Mutating a minibinder against Bartonella FliJ

The target is the flagellar protein FliJ from Bartonella.

Target sequence: MPTQSQRYARLLKAQKLVKARDEAELEGTQSQRSALEDEDKFLFSLMENGSQSDLFDPMMISRRLEKNARNEAVLDNLIVKQRKTLLQSTRRCDVIDEKRKAAEDLEERKELAKMLEEYVAAKIVKDTSLG

Starting binder sequence: MSEEEKNVTPEELKRKKENMREMVEFAMSSLKVDLKTRYKSVKAAVFYARNIDRGKAEEFQKLFEKAERGENPEEILEKILEKMLEFVS

Co-folded model of the target and the binder:
């Protein structure tokens, strides 16, 4: 039979996997958001440098920047949601860990009490047999 | 040093003003509530104006910085666009 603290440790391990998934999803979305920001900086640098080549089309750059802004808005909203999800999974890990520690403390106190009872009983048996 | 300023022709200047006019009209047609999108469209036009007239571009940049500070940003962006349209007309 697993102890109550062992049950909570198993739940904690499972919940930590959920937290890790939530962390990875947030990191992936943040990476996509950062890549758009890097592209924006590059596009503004092309505009500022005033390239006169046939490949420079300021309207195409403006349209790309607007598309990036729309995508950034979508990712920003998703990041807000993913941060809330990660916070919730983190709180669940903390609660389970607190319950695991409390169960462990209770189990230690019960084991100590049991050891003291066995010691006293053994001493009574030993004392009555000397007689 | 750059040779570009010495080689600017009236035809090249006209072409740059037409390009900027299209950018300004594009920014104006983006009249949606998404302020972030309008900031980028206006900023792009400010950056491009540097290729036409540095003094005017600095004027637009100062106005754009006021909008970024958050004082009546929609009103300021509309004023910038109106001034840019006059400049390229």
């Amino acid at each position: 039979m697993p102890t109550q603290s062992q049950r909570y440790a198993r739940l904690l391990k499972a919940q930590k996997l959920v937290k890790a998934r939530d962390e990875a999803e947030l990191e992936g979305t943040q990476s996509q958001r950062s890549a758009l920001e890097d592209e924006d900086k590059f596009l503004f640098s092309l505009m500022e440098n005033g390239s006169q080549s046939d490949l420079f089309d300021p309207m195409m750059i403006s349209r790309r920047l607007e598309k990036n802004a729309r995508n950034e808005a979508v990712l920003d909203n998703l990041i807000v949601k993913q941060r809330k999800t990660l916070l919730q999974s983190t709180r669940r890990c903390d609660v389970i860990d607190e319950k695991r520690k409390a169960a462990e403390d209770l189990e230690e106190r019960k084991e100590l009490a049991k050891m003291l009872e066995e010691y006293v009983a053994a001493k009574i048996v030993k004392d009555t047999s000397l007689g | 040093m750059s040779e570009e300023e010495k080689n600017v022709t009236p035809e090249e200047l006209k072409r740059k003003k037409e390009n900027m006019r299209e950018m300004v009209e594009f920014a104006m047609s983006s009249l949606k509530v998404d302020l972030k999108t309008r900031y980028k469209s206006v900023k792009a036009a400010v950056f491009y104006a540097r290729n036409i007239d540095r003094g005017k571009a600095e004027e637009f940049q100062k106005l754009f910085e006021k909008a970024e500070r958050g004082e009546n940003p929609e009103e300021i962006l509309e004023k910038i666009l109106e001034k840019m349209l006059e400049f390229v007309s």

All structures and binding outcomes described here were predicted by computer, and none was measured.

The first mutant, R15N+K40R+K43V, was predicted to fall below the baseline, which was the starting design. Binder position 15 made no lasting contact either way, and V43 still lay against target F44. R40 kept the lysine's salt bridges to target D40 and E72 and also reached L65 and A69. These contacts did not explain the decline, and the mutant was dropped.

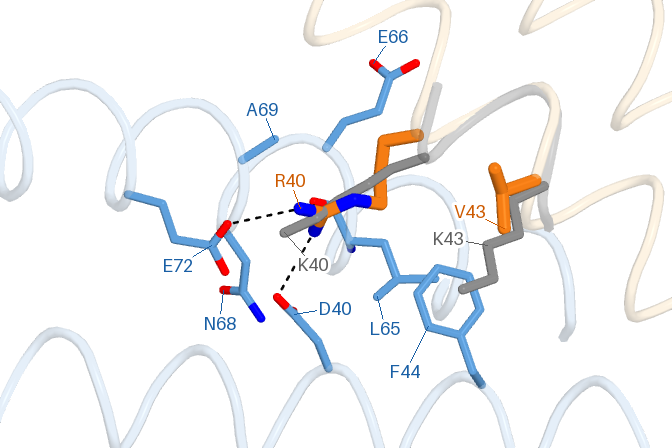
K40R and K43V near target D40, F44, L65 and E72, with old side chains in gray, new ones in orange and target residues in blue. These views use one predicted model apiece and draw its polar contacts as dashes; the text goes by what most predictions agree on, which may be fewer bonds.

The predicted effect of A44F+Y48L on binding was strongly negative. Binder A44, on helix 3, had only grazed target F44, M47, S62 and L65, while Y48 had rested on target M47, F56 and P58. The mutant could not be placed reliably. A ring may have crowded the alanine's space, or leucine may have covered too little of the tyrosine's patch.

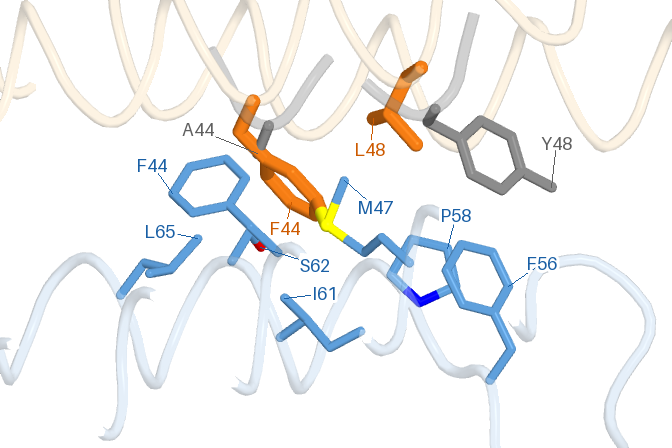
A44F and Y48L beside target F44, M47, F56, P58 and L65.

For modelled binding, K43M+Y48F was detrimental. Binder M43 still touched target F44, and F48 kept the tyrosine's partners. The loss of a charge or a hydroxyl may have mattered, but the contacts showed no cause.

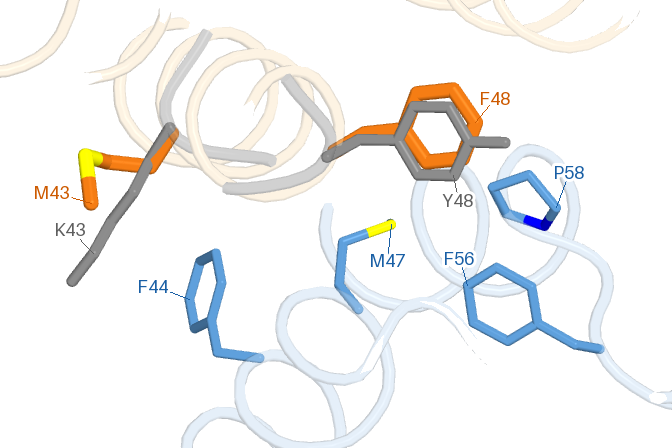
Y48F and K43M with target F44, M47, F56 and P58.

Prediction placed K40D+R50P far below the baseline, with no dependable binding geometry. Binder K40 had paired with target D40 and E72, and R50 with target E48. Aspartate would face like charges, while proline would remove a salt bridge and could distort helix 3. Either might have been enough.

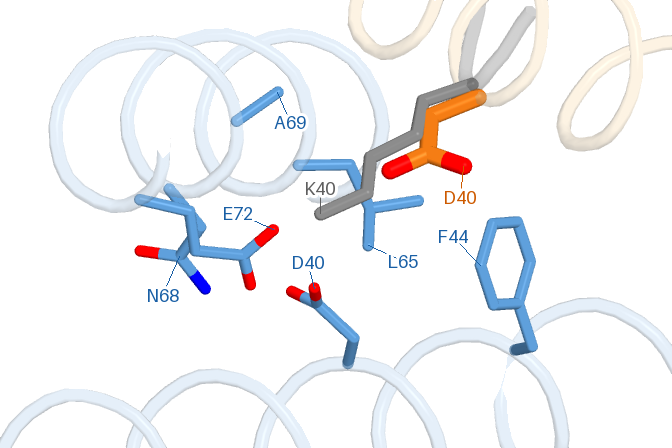
K40D among target D40, F44, L65 and E72.

K16W+A44I had a negative effect on predicted binding. Binder W16 reached target P58 and M59, where lysine had made no stable contact, and I44 pressed against target F44 and L65. However, the binder sat differently, so these contacts may have come at the expense of the original fit.

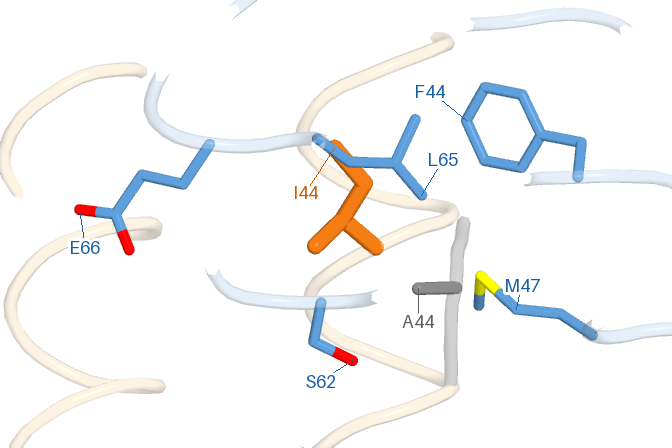
A44I next to target F44, M47, S62 and L65.

As far as computed binding went, E12M+F26K+A44S was about neutral, and the baseline stayed. Binder F26, on helix 2, had lain across target M59, S62, R63 and E66. K26 kept the M59 contact and formed a salt bridge with E66, perhaps compensating for lost packing. Binder M12 stayed clear of the target, and S44 touched it as lightly as alanine had.

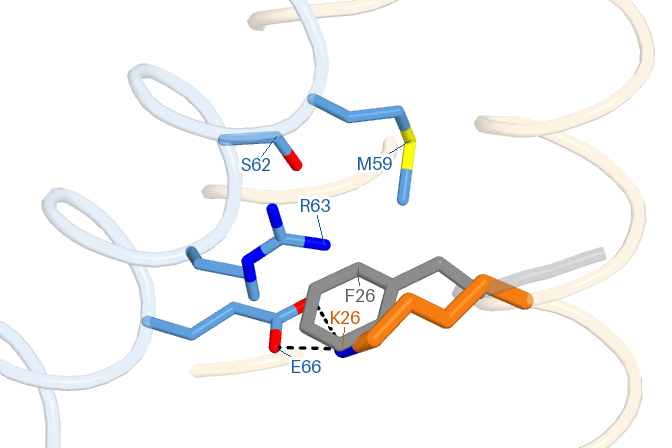
F26K facing target M59, S62, R63 and E66.

E22G+D34Q+F47I came out below the baseline in the prediction. Binder G22 all but lost the glutamate's contact with target M59, and loop residue Q34 gave up a faint one with target A73. I47 still met target F44, M47 and E48, but binder R50 stopped packing against E48. Glycine and isoleucine may also have suited the helices less well.

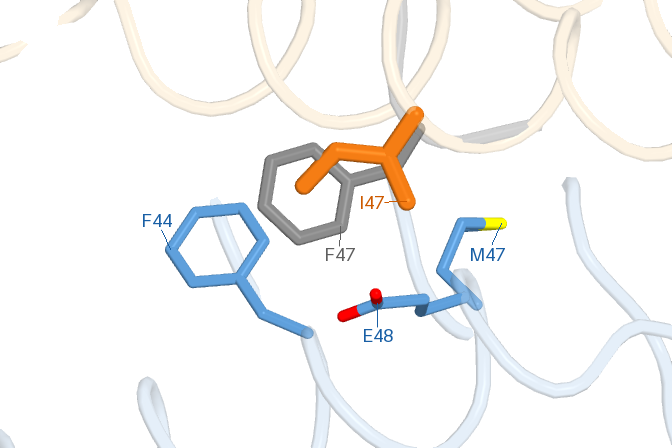
F47I with target F44, M47 and E48.

The modelled effect of D34E+F47Y was strongly negative, and no reliable complex emerged. Binder D34 had been peripheral, whereas F47 had contacted target F44, M47 and E48. An added hydroxyl may have fitted poorly there, although the two mutations were not separated.

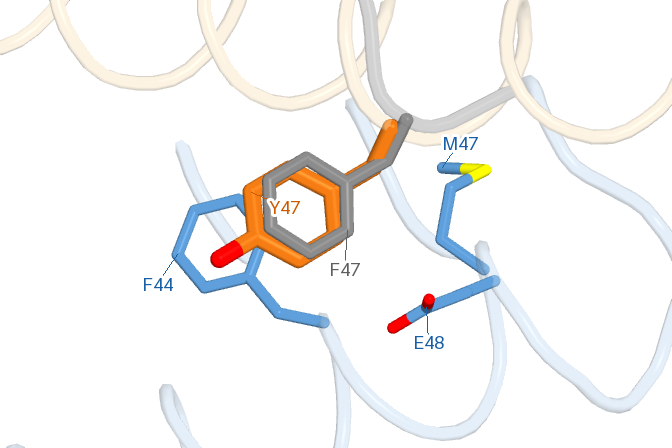
F47Y against target F44, M47 and E48.

For predicted binding, E22R+F26V+N51D was highly detrimental, leaving the binder's position uncertain. Binder E22 and F26 had both covered target M59, and N51 had hydrogen-bonded to the backbone of target M47. Valine has less reach than phenylalanine, and aspartate lacks asparagine's hydrogen-bond donor, so several contacts may have failed together.

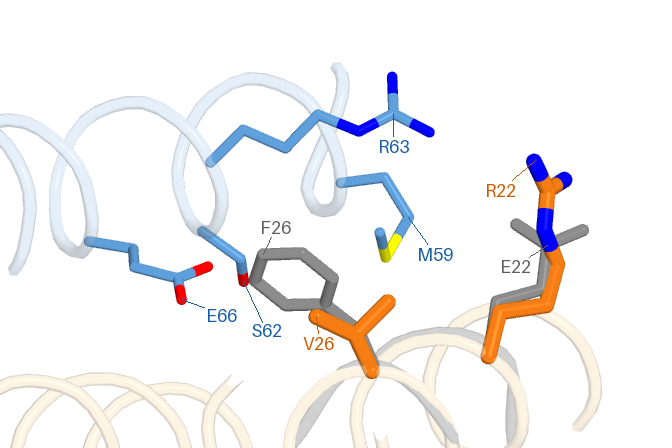
F26V and E22R, overlaid on the earlier design's pose, near target M59, S62, R63 and E66.

The calculation put F47W+R50E below the baseline. Binder W47 hydrogen-bonded to target E48 but left the nonpolar target residues F44 and M47. E50 replaced the salt bridge to E48 with a glancing contact between like charges. Both losses plausibly outweighed the new bond.

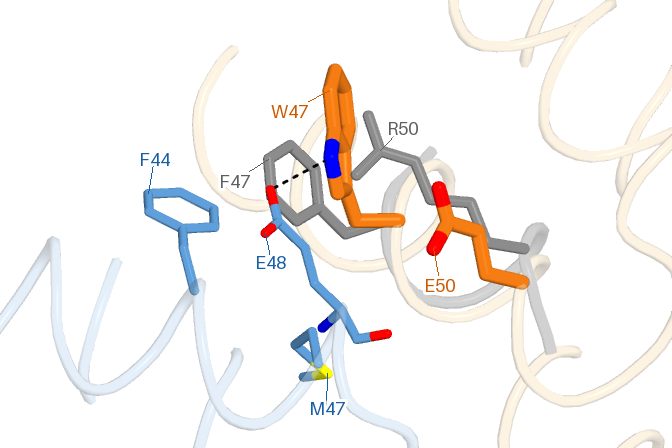
F47W and R50E around target F44, M47 and E48.

The effect of F26L+K36R on predicted binding was positive, and this mutant became the baseline. Binder L26 kept all the phenylalanine's partners. R36, on helix 3, retained the salt bridge to target D76 and added packing against target A69 and A73, although it remained near the like-charged target R33. Arginine's longer reach may have helped, but neither mutation was tested alone.

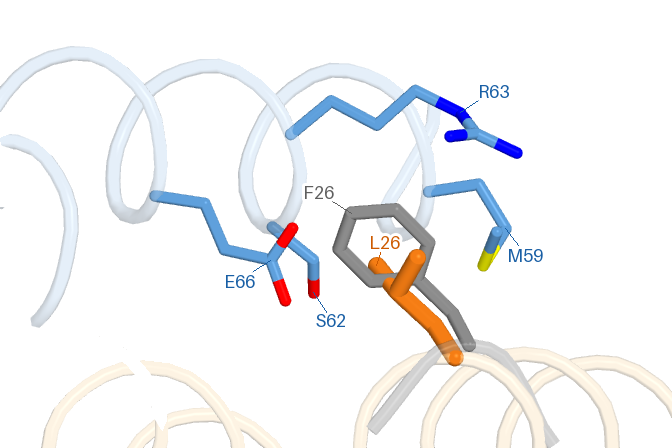
F26L alongside target M59, S62, R63 and E66.

E12D+A44S+F47W was very detrimental to modelled binding. Binder D12 lost a faint contact with target Q52, and W47 packed only against target F44, giving up M47 and E48. New bonds from binder S44 to target S62 and from binder R54 to target E48 did not compensate. Since serine had appeared in a neutral mutant, the bulky tryptophan was the likelier cause.

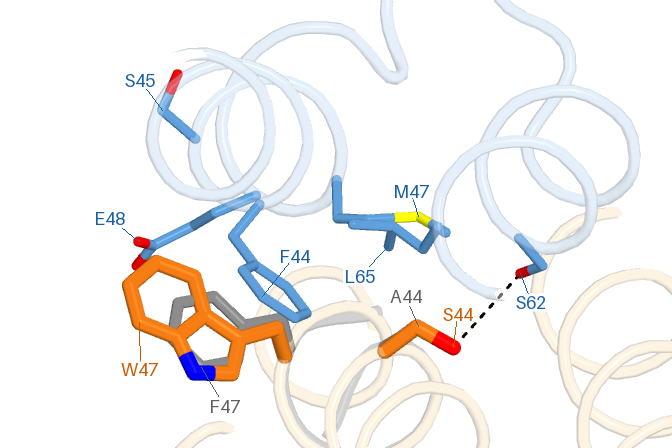
F47W and A44S with target F44, M47, E48 and S62.

Prediction left K40G+Y48H far below the baseline, without a trustworthy pose. Glycine removed the binder side chain that had bridged target D40 and E72 and lain against F44 and L65. Histidine offered target M47 and P58 a smaller, more polar ring than tyrosine. Both contact sites were probably weakened.

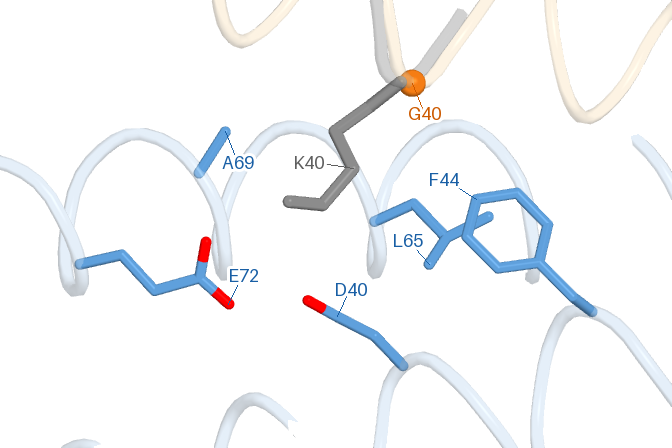
K40G, overlaid on the earlier design's pose, near target D40, F44, L65 and E72.

The computed effect of R36K+A44L+Y48L was strongly negative, and the binder again found no convincing position. Binder K36 had been compatible with the starting pose. Suspicion therefore fell on added bulk at binder position 44, near target F44 and L65, and on the loss of the ring that had covered target M47 and P58.

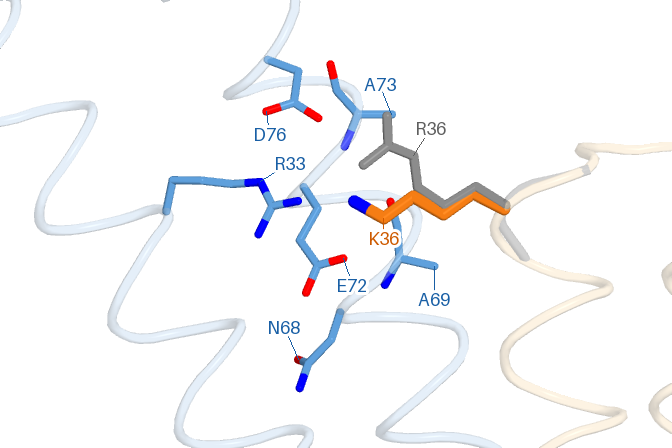
R36K, overlaid on the earlier design's pose, among target R33, A69, E72, A73 and D76.

As far as predicted binding went, M23L+F47L was beneficial, and it was carried forward. On binder helix 2, L23 added target P58 to the methionine's contacts with M47 and M59. Binder L47 kept target F44 and E48 but released M47, which binder A44 now packed against. The pair may have let the helices settle more snugly around target M47.

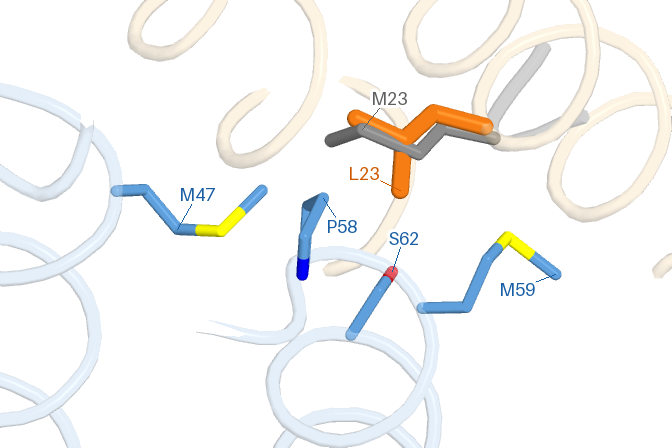
M23L beside target M47, P58, M59 and S62.

Modelling placed L26Y+R38N+S41L above the baseline, which it replaced. Binder Y26 kept the leucine's contacts and hydrogen-bonded to target E66, while binder S30 lost its own bond to that residue. L41 packed against target S62, whereas serine had touched E66. Binder position 38 still had no persistent contact, and R36 gained a salt bridge to target E72. The gain could not be assigned to any one mutation.

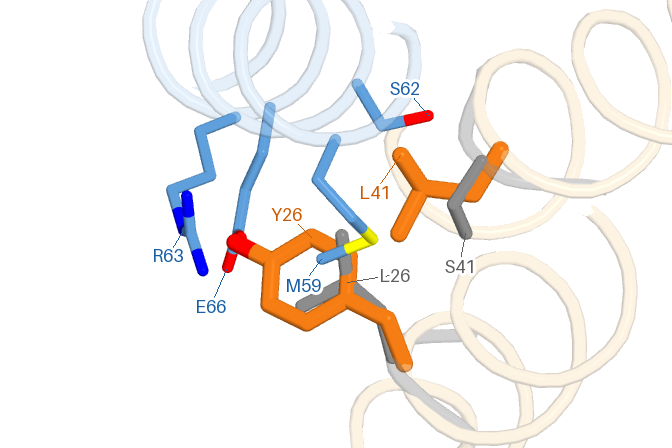
L26Y and S41L with target M59, S62, R63 and E66.

This mutant was the best overall, carrying M23L+F26Y+K36R+R38N+S41L+F47L relative to the start. It was predicted to bind far better than the starting design, with a confidently modelled interface.

Final binder sequence: MSEEEKNVTPEELKRKKENMRELVEYAMSSLKVDLRTNYKLVKAAVLYARNIDRGKAEEFQKLFEKAERGENPEEILEKILEKMLEFVS

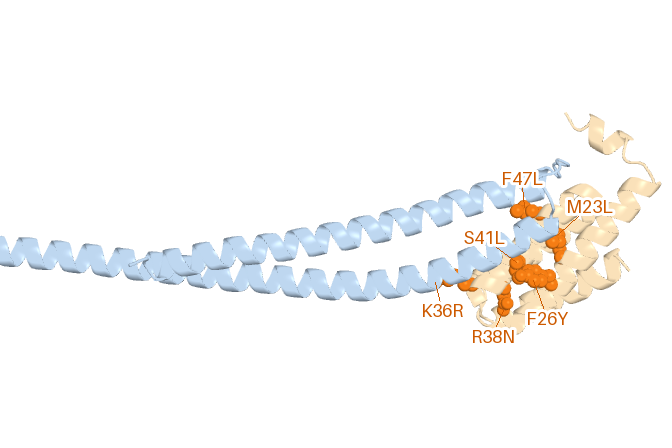
The final complex, with the target in pale blue, the binder in pale orange and side chains that differ from the start as orange spheres.

For this target, the predictions favored a binder whose helices 2 and 3 covered the nonpolar surface of target F44, M47, P58 and M59. Leucine at binder positions 23 and 47, a small residue at 44 and tyrosine at 48 served there. Binder position 26 accepted several long or bulky side chains, and the best design used a tyrosine that both packed and bonded to target E66, with L41 nearby on target S62. Positive charges suited the acidic residues around this surface: binder R36 for target E72 and D76, K40 for target D40 and E72, and R50 for target E48.

The predictions disfavored mutants that enlarged binder position 44, replaced K40, K43, Y48 or R50, or put isoleucine, tyrosine or tryptophan at 47. Because every mutant combined several changes, these preferences remain inferences, and added contacts alone did not ensure better predicted binding.